# Fitting a helical minibinder to a phenylalanine-rich surface

How do you cover a patch of bulky, oily side chains without crowding them? That is the problem posed by this site on a bacterial DUF192 domain-containing protein. Its phenylalanines, some on a helix and some in loops, share the surface with leucine, methionine and several polar residues.

Target sequence: MRLLYNDKEIVLYECKSFFSRLKGFMFTKNIDKALLFDRCNSIHTFFMKENIDVIMCDKDNNILYYYKDLGKNKVILPKKNVRKVFETPSNYFDIEIGKKMIISEN

Starting binder sequence: NLLARRIARFVDRVLPELAKMNKKNNGKFEEVYRELESLVKQLKAASSEEEQEKIIKKIAKVMARLIALVEELEAAEEN

Backbone model:
Amino acid sequence: MRLLYNDKEIVLYECKSFFSRLKGFMFTKNIDKALLFDRCNSIHTFFMKENIDVIMCDKDNNILYYYKDLGKNKVILPKKNVRKVFETPSNYFDIEIGKKMIISEN
Amino acid sequence: NLLARRIARFVDRVLPELAKMNKKNNGKFEEVYRELESLVKQLKAASSEEEQEKIIKKIAKVMARLIALVEELEAAEEN
């Protein structure tokens, strides 16, 4: 899968299992891909090794919340209408609330 | 300490799932489970921020070992 926004794209991995969703980018340096957490409305950054961008979307991939360059040891409590969370390298996309993230199967 | 409370809640949510994984994998996660259970109890009982920070660092090390064990298990399944 690939995640697309405007003129940029990045490799996207969906975290489906409990432990893949638990791990996320914990203990990870040199992040070069994005993660998708479907059926998700909250996040934490415990045990992170670098900052990330967090993009929270509704079921139709409309961007509802955007947390740029989010540092470690943070919690974002459940957000209304959020159904998907994307984690990307810090400052990778120039996100605008109300626009859409696009998922391409390849 | 807000961070200590949040880490304790996080570990409390992990422990039941880890117990299920441990049973499914013939006790492979028993040591990590017992260590996390003990550390979260210590974190909840700690009253100083200095002590809490030391315990959180220990939790981080055990969490890293947990992730490594899961990755090792997944690699073995691919062979």
């Amino acid at each position: 899968m690939r995640l697309l926004y405007n003129d940029k794209e990045i490799v996207l991995y969906e975290c489906k299992s409990f432990f893949s969703r638990l791990k996320g980018f914990m203990f990870t340096k040199n992040i070069d891909k994005a993660l998708l957490f479907d059926r998700c409305n909250s996040i934490h950054t415990f045990f992170m090794k670098e900052n990330i961008d967090v993009i929270m979307c509704d079921k139709d991939n409309n961007i509802l919340y955007y947390y740029k360059d989010l540092g470690k040891n943070k919690v974002i409590l459940p957000k209304k209408n959020v159904r998907k969370v994307f984690e990307t390298p810090s400052n990778y996309f120039d996100i605008e609330i109300g626009k859409k993230m696009i998922i391409s199967e390849n | 300490n807000l961070l200590a409370r949040r880490i304790a809640r996080f570990v409390d949510r992990v422990l039941p799932e880890l117990a299920k994984m441990n049973k499914k994998n013939n006790g492979k996660f028993e040591e990590v489970y017992r260590e996390l259970e003990s550390l979260v109890k210590q974190l909840k009982a700690a009253s100083s921020e200095e002590e809490q920070e030391k315990i959180i660092k220990k939790i981080a090390k055990v969490m890293a070992r947990l992730i490594a064990l899961v990755e090792e298990l997944e690699a073995a399944e691919e062979n």

The 79-residue binder meets the target with its first and third helices. The target offers F18, F19, L22 and K23 from helical structure, and M26, F27, H44, F46, F47, N73 and V75 from loops.

All structures and binding effects here are computed, not measured in a laboratory. Each variant is built on and compared with the template, meaning the best design so far.

## 1. A64Y

Given A64Y, the model expects essentially unaltered binding. The binder's A64, on helix 3, rests against the target's F27, and tyrosine does the same. There seems to be room for a ring, but it finds no new partner. The template keeps alanine.

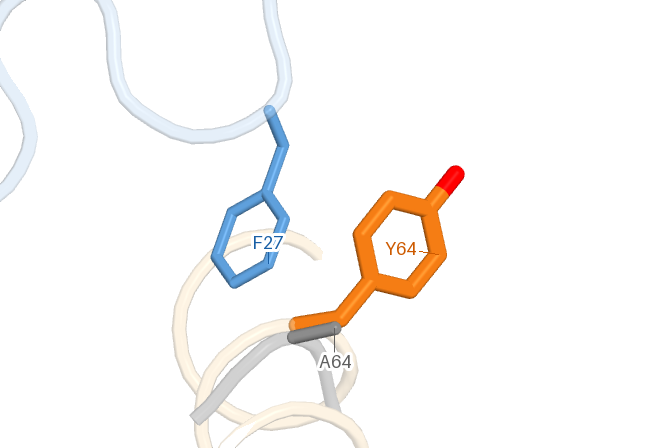
A64Y beside the target's F27, with the old side chain gray, the new one orange and target residues blue, as in all the close-ups. Each close-up shows one of several predicted models, with close polar atoms joined by dashes; some don't hold up in repeat predictions, and the text doesn't count them.

## 2. F10H

The F10H variant is predicted to bind less well. On binder helix 1, F10 touches the target's L22, H44, F46 and F47. Histidine keeps H44 and F46 but loses the others. Elsewhere, the binder's M63 gains the target's L22, while its R6 leaves F46. A polar ring probably suits these oily surroundings poorly, and F10 stays.

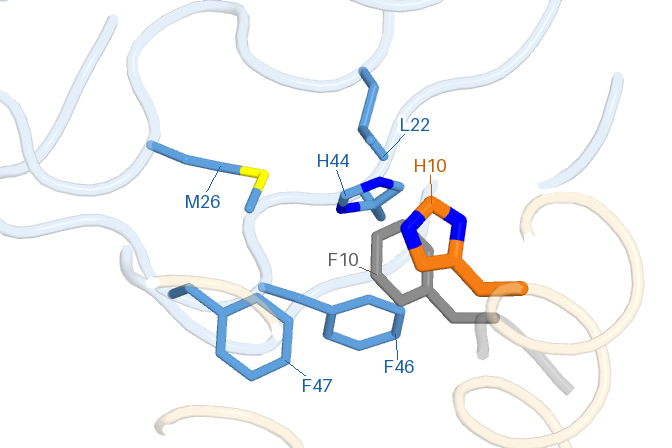
F10H with the target's L22, M26, H44, F46 and F47.

## 3. L3V and I67L

Together, L3V and I67L are probably neutral in the model. Shortening binder position 3, near the start of helix 1, gives up the target's F46 and retains N73. On helix 3, leucine at 67 holds the target's K23 and F27 but lets go of M26. Both positions remain hydrophobic, which may explain the tolerance. Neither substitution is kept.

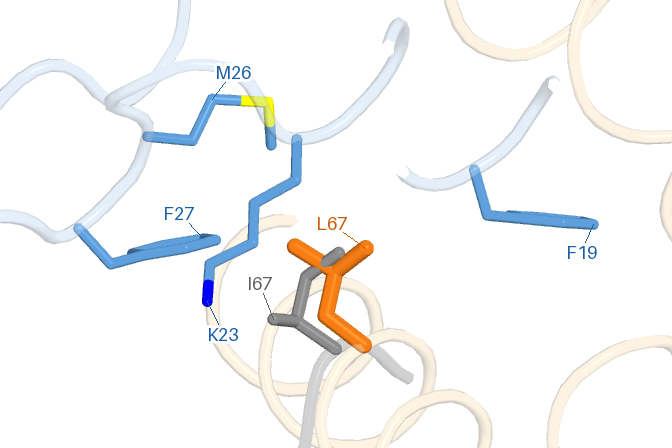
I67L with the target's F19, K23, M26 and F27.

## 4. E17L

Following E17L, the target is expected to be bound more weakly. The binder's E17, on helix 1, lies against the target's F18, and so does leucine. An oily side chain looks like a natural partner for that ring, and the contacts do not explain the loss. Glutamate remains.

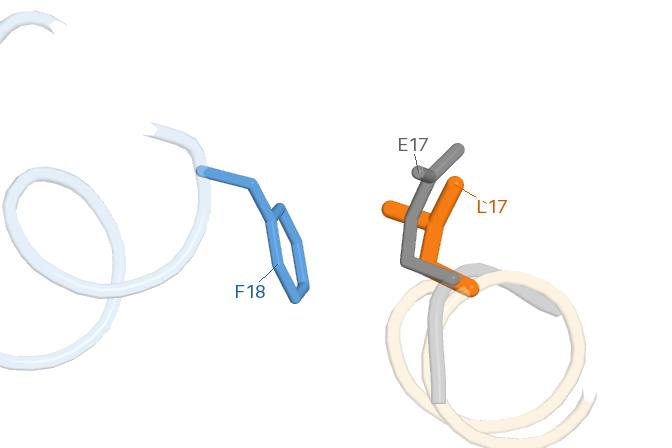
E17L beside the target's F18.

## 5. I67F

With I67F, predicted binding improves. Isoleucine touches the target's K23, M26 and F27; phenylalanine keeps these and also reaches F19 and L22, although the binder's M63 loses the target's F47. The broader side chain plausibly fills more of the space between the target's helix and the adjoining loop. This variant becomes the template.

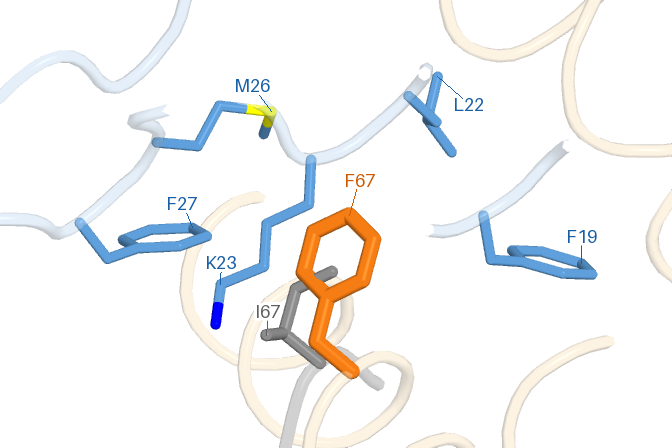
I67F among the target's F19, L22, K23, M26 and F27.

## 6. F67L

The computed outcome of F67L is no real change in binding. Leucine touches only the target's K23 and F27, giving up F19, L22 and M26, while the binder's M63 regains the target's F47. That recovery may compensate. Either way, extra contacts cannot be the whole explanation for phenylalanine's advantage over isoleucine. The template retains F67.

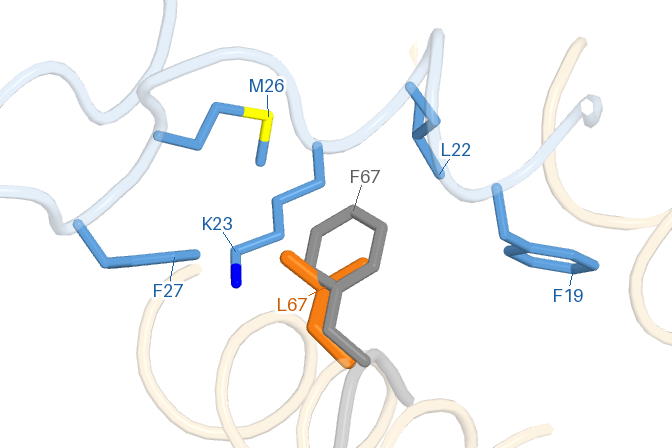
F67L among the target's F19, L22, K23, M26 and F27.

## 7. F10L

Given F10L, the model expects improved binding. Leucine keeps the target's L22 and drops H44, F46 and F47, so the gain comes with less contact. Perhaps a smaller side chain fits more comfortably here, provided it stays nonpolar, which histidine does not. L10 joins F67 in the template.

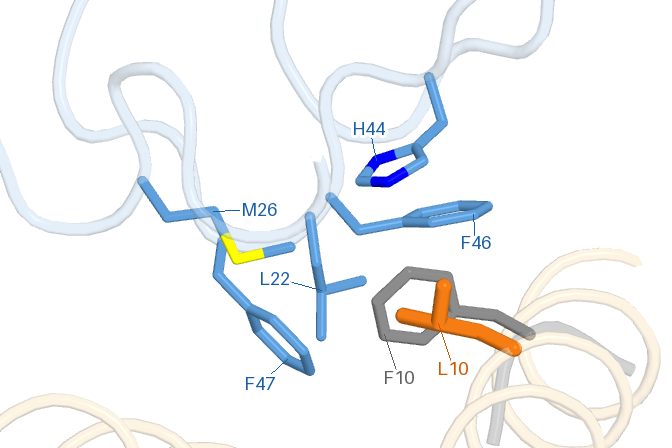
F10L with the target's L22, M26, H44, F46 and F47.

## 8. R6L and A60I

The variant carrying R6L and A60I is severely impaired in predicted binding. On binder helix 1, R6 lies along the target's F46 and V75, whereas leucine reaches only F46. On helix 3, isoleucine at 60 touches the target's F47 just as alanine does, and the nearby binder residue M63 trades the target's F27 for F47.

Losing arginine's reach and charge could be costly, as could wedging a branched side chain against F47. The pair does not separate these possibilities, and both substitutions are discarded.

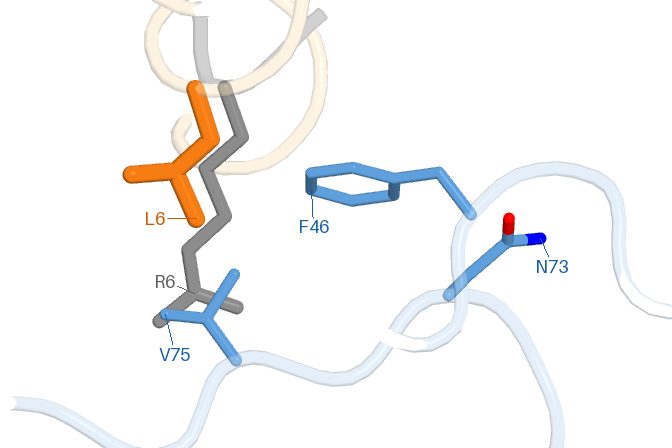
R6L with the target's F46, N73 and V75.

## 9. L10Q and E17D

L10Q with E17D probably makes a much worse binder, according to the model. Glutamine at binder position 10 leaves the target's L22 for H44 and F46, the same partners histidine had. In the current template E17 touches both F18 and F19 of the target, and the shorter aspartate reaches only F18. Polarity at 10 and lost length at 17 are both plausible causes. The template is unchanged.

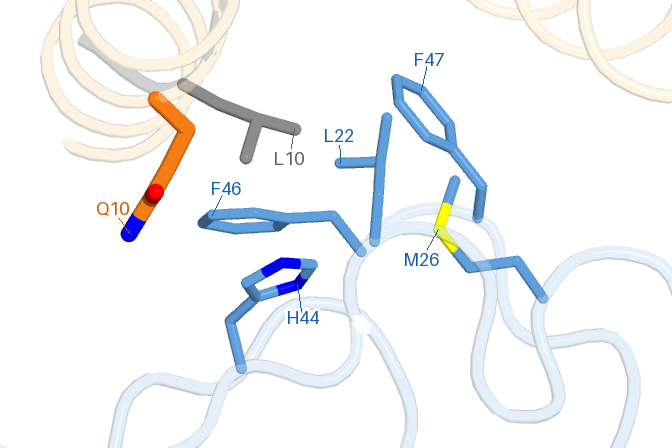
L10Q with the target's L22, M26, H44, F46 and F47.

## 10. L3Q

Following L3Q, the target should be bound about as well as before, by prediction. The binder's L3 touches the target's F46 and N73, and glutamine keeps only F46. Valine earlier kept only N73, so neither contact appears essential at this end of the helix. L3 stays.

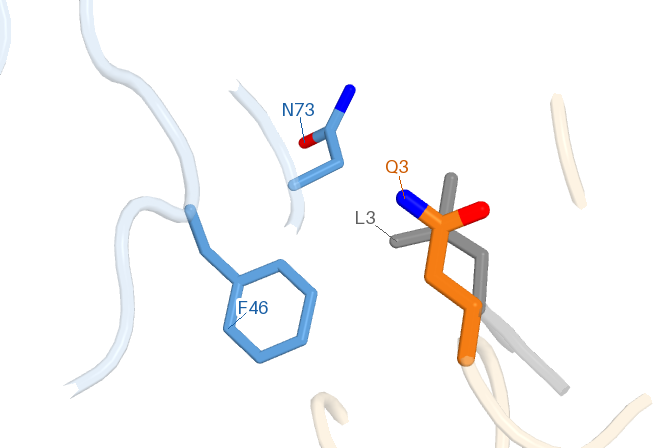
L3Q with the target's F46 and N73.

## 11. E71G

With E71G, modelled binding holds roughly steady. The binder's E71, on helix 3, forms a salt bridge with the target's K23, while glycine makes no lasting contact. Salt bridges open to water often contribute little, because water solvates the separate charges well, and that may apply here. The template keeps E71.

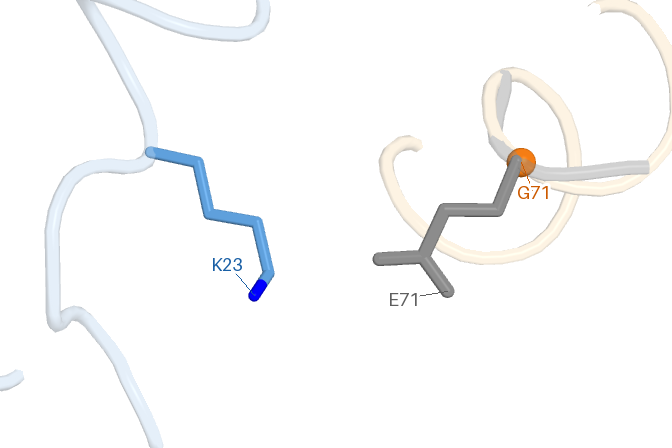
E71G beside the target's K23.

## 12. E17Y

The predicted outcome of E17Y is a loss of binding. Tyrosine touches the target's F18 and F19, as glutamate does, but the neighbouring binder residue L18 loses its contact with F19. The ring may disturb local packing, or glutamate's charge may matter, which would also fit the leucine result. E17 is retained.

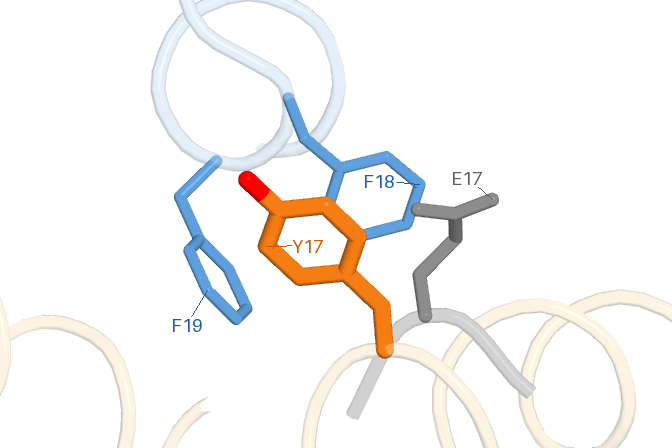
E17Y with the target's F18 and F19.

## 13. A64S

Given A64S, the model expects binding to stay much the same. Serine at binder position 64 sits against the target's F27, like alanine and tyrosine before it. The position seems to tolerate differences in both size and polarity. Alanine remains for now.

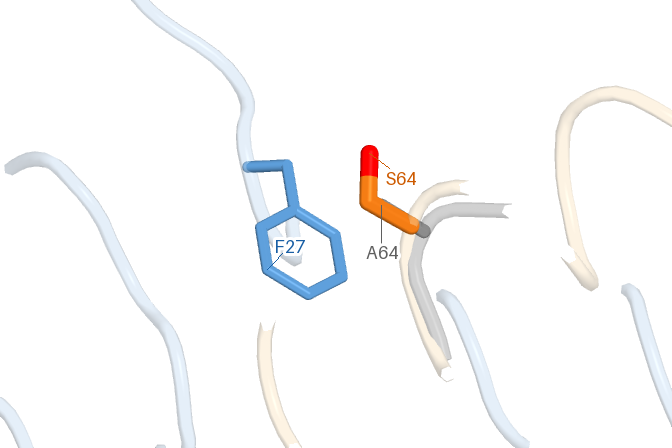
A64S beside the target's F27.

## 14. V14L and E17F

The variant with V14L and E17F is impaired in computed binding. Leucine at 14, on binder helix 1, adds the target's F18 to valine's contact with L22, and phenylalanine at 17 keeps F18 and F19. However, the binder's L10 comes away from the target's L22, and its L18 from F19. The added bulk may displace these neighbours, though neither substitution can be singled out. Neither is kept.

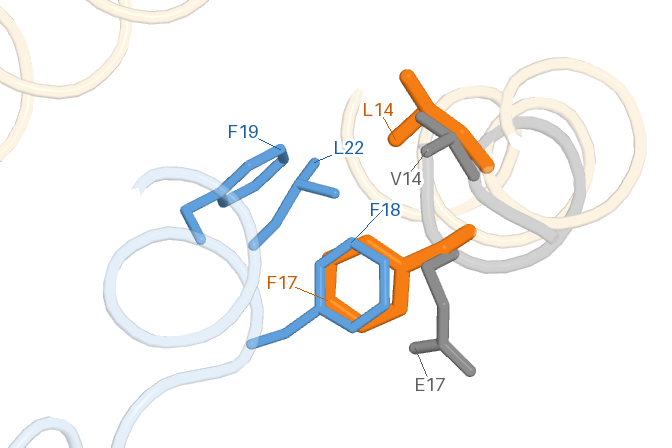
V14L and E17F with the target's F18, F19 and L22.

## 15. A60G and A64Y

A60G with A64Y probably gives a better binder in the model. Alanine at binder position 60 rests on the target's F47, whereas glycine only grazes F27 and F47. Tyrosine at 64 maintains contact with the target's F27, and the binder's I56 now reaches F47.

Removing a methyl group may let helix 3 settle differently against these rings. A64Y alone was neutral on an earlier template, but A60G is never tested alone, so the credit belongs to the pair. Both enter the template.

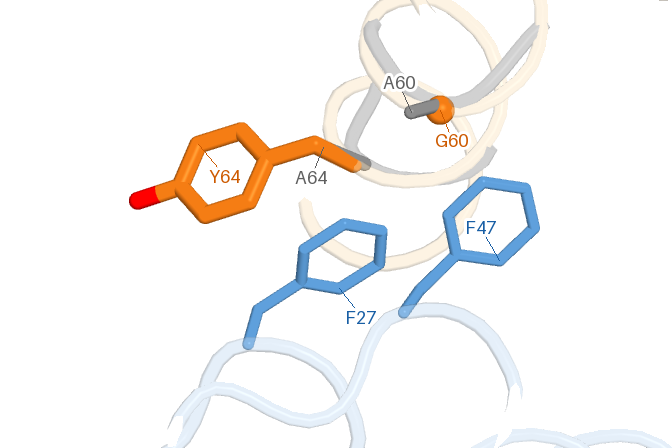
A60G and A64Y with the target's F27 and F47.

## 16. E35Q

Following E35Q, the target is expected to be bound about equally well. Position 35 is on binder helix 2, where neither glutamate nor glutamine makes sustained contact with the target. Removing this charge appears to matter little, and E35 stays.

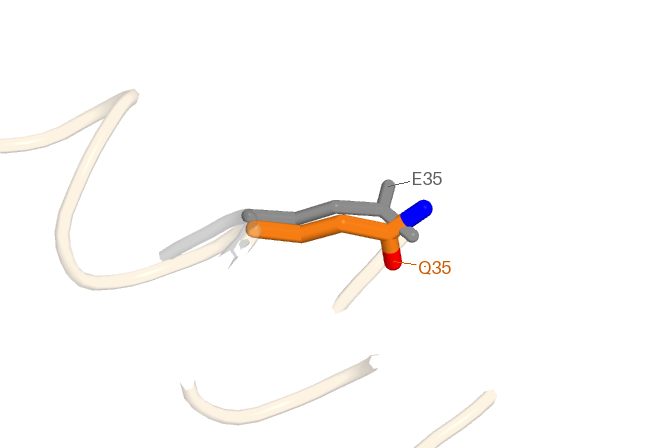
E35Q, with no target residue close enough to be drawn.

## 17. I7M and F67L

With I7M and F67L, predicted binding is largely unchanged. Methionine at 7, on binder helix 1, preserves isoleucine's contacts with the target's F46 and F47. Leucine at 67 keeps the target's K23 and F27, loses L22 and M26, and picks up F19.

Elsewhere, the binder's R6 and L10 gain the target's L77 and H44 respectively, while its L18 and M63 lose F19 and L22. The hydrophobic packing seems to rearrange with little net effect, and the template stands.

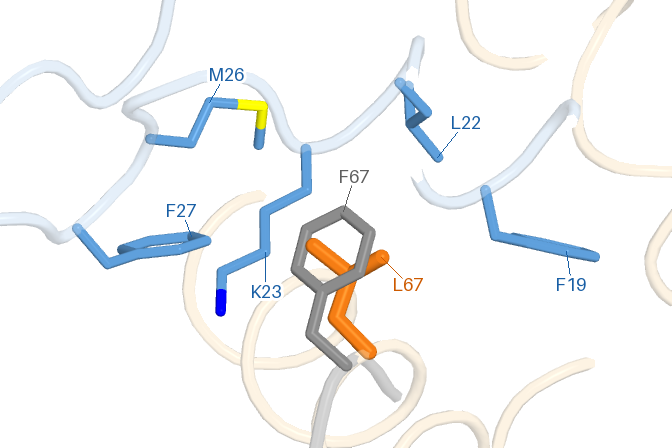
F67L with the target's F19, L22, K23, M26 and F27.

## What this target wants

The best design is variant 15, carrying F10L, A60G, A64Y and I67F. It is predicted to bind far better than the starting design, and its interface is modelled with confidence.

Final binder sequence: NLLARRIARLVDRVLPELAKMNKKNNGKFEEVYRELESLVKQLKAASSEEEQEKIIKKIGKVMYRLFALVEELEAAEEN

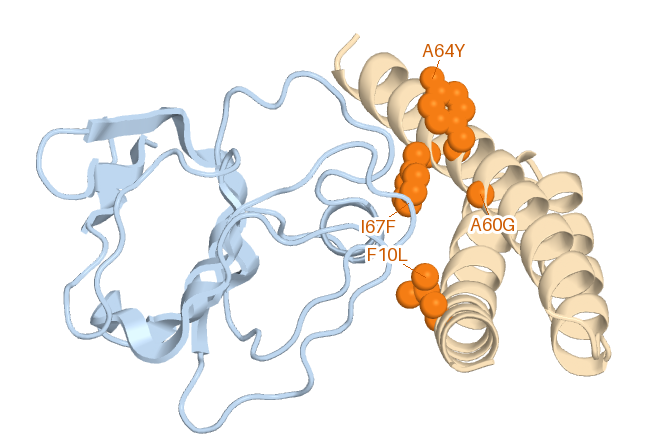
The final complex, with the target pale blue, the binder pale orange and side chains that differ from the start as orange spheres.

The predictions favor a largely hydrophobic face with carefully placed bulk. On binder helix 1, I7 covers the target's F46 and F47, L10 and V14 meet L22, and L18 and M21 meet F19. On helix 3, I56 and I59 cover the target's F47, M63 spans L22 and F27, and L66 and V70 meet F19. Most of these are never varied alone, so their roles rest on the modelled structure.

The firmer preferences are leucine at binder position 10, phenylalanine or leucine at 67 against the target's K23 and F27, and glycine at 60 paired with tyrosine at 64. The predictions also favor keeping glutamate at 17, beside the target's F18 and F19, where every variant with a replacement fares worse. Binder positions 3 and 71 look forgiving.

They argue against polar side chains at 10, hydrophobic replacements at 17, and the combination of losing R6 and enlarging position 60. Even on this oily surface, the model favors a good fit over simply adding grease.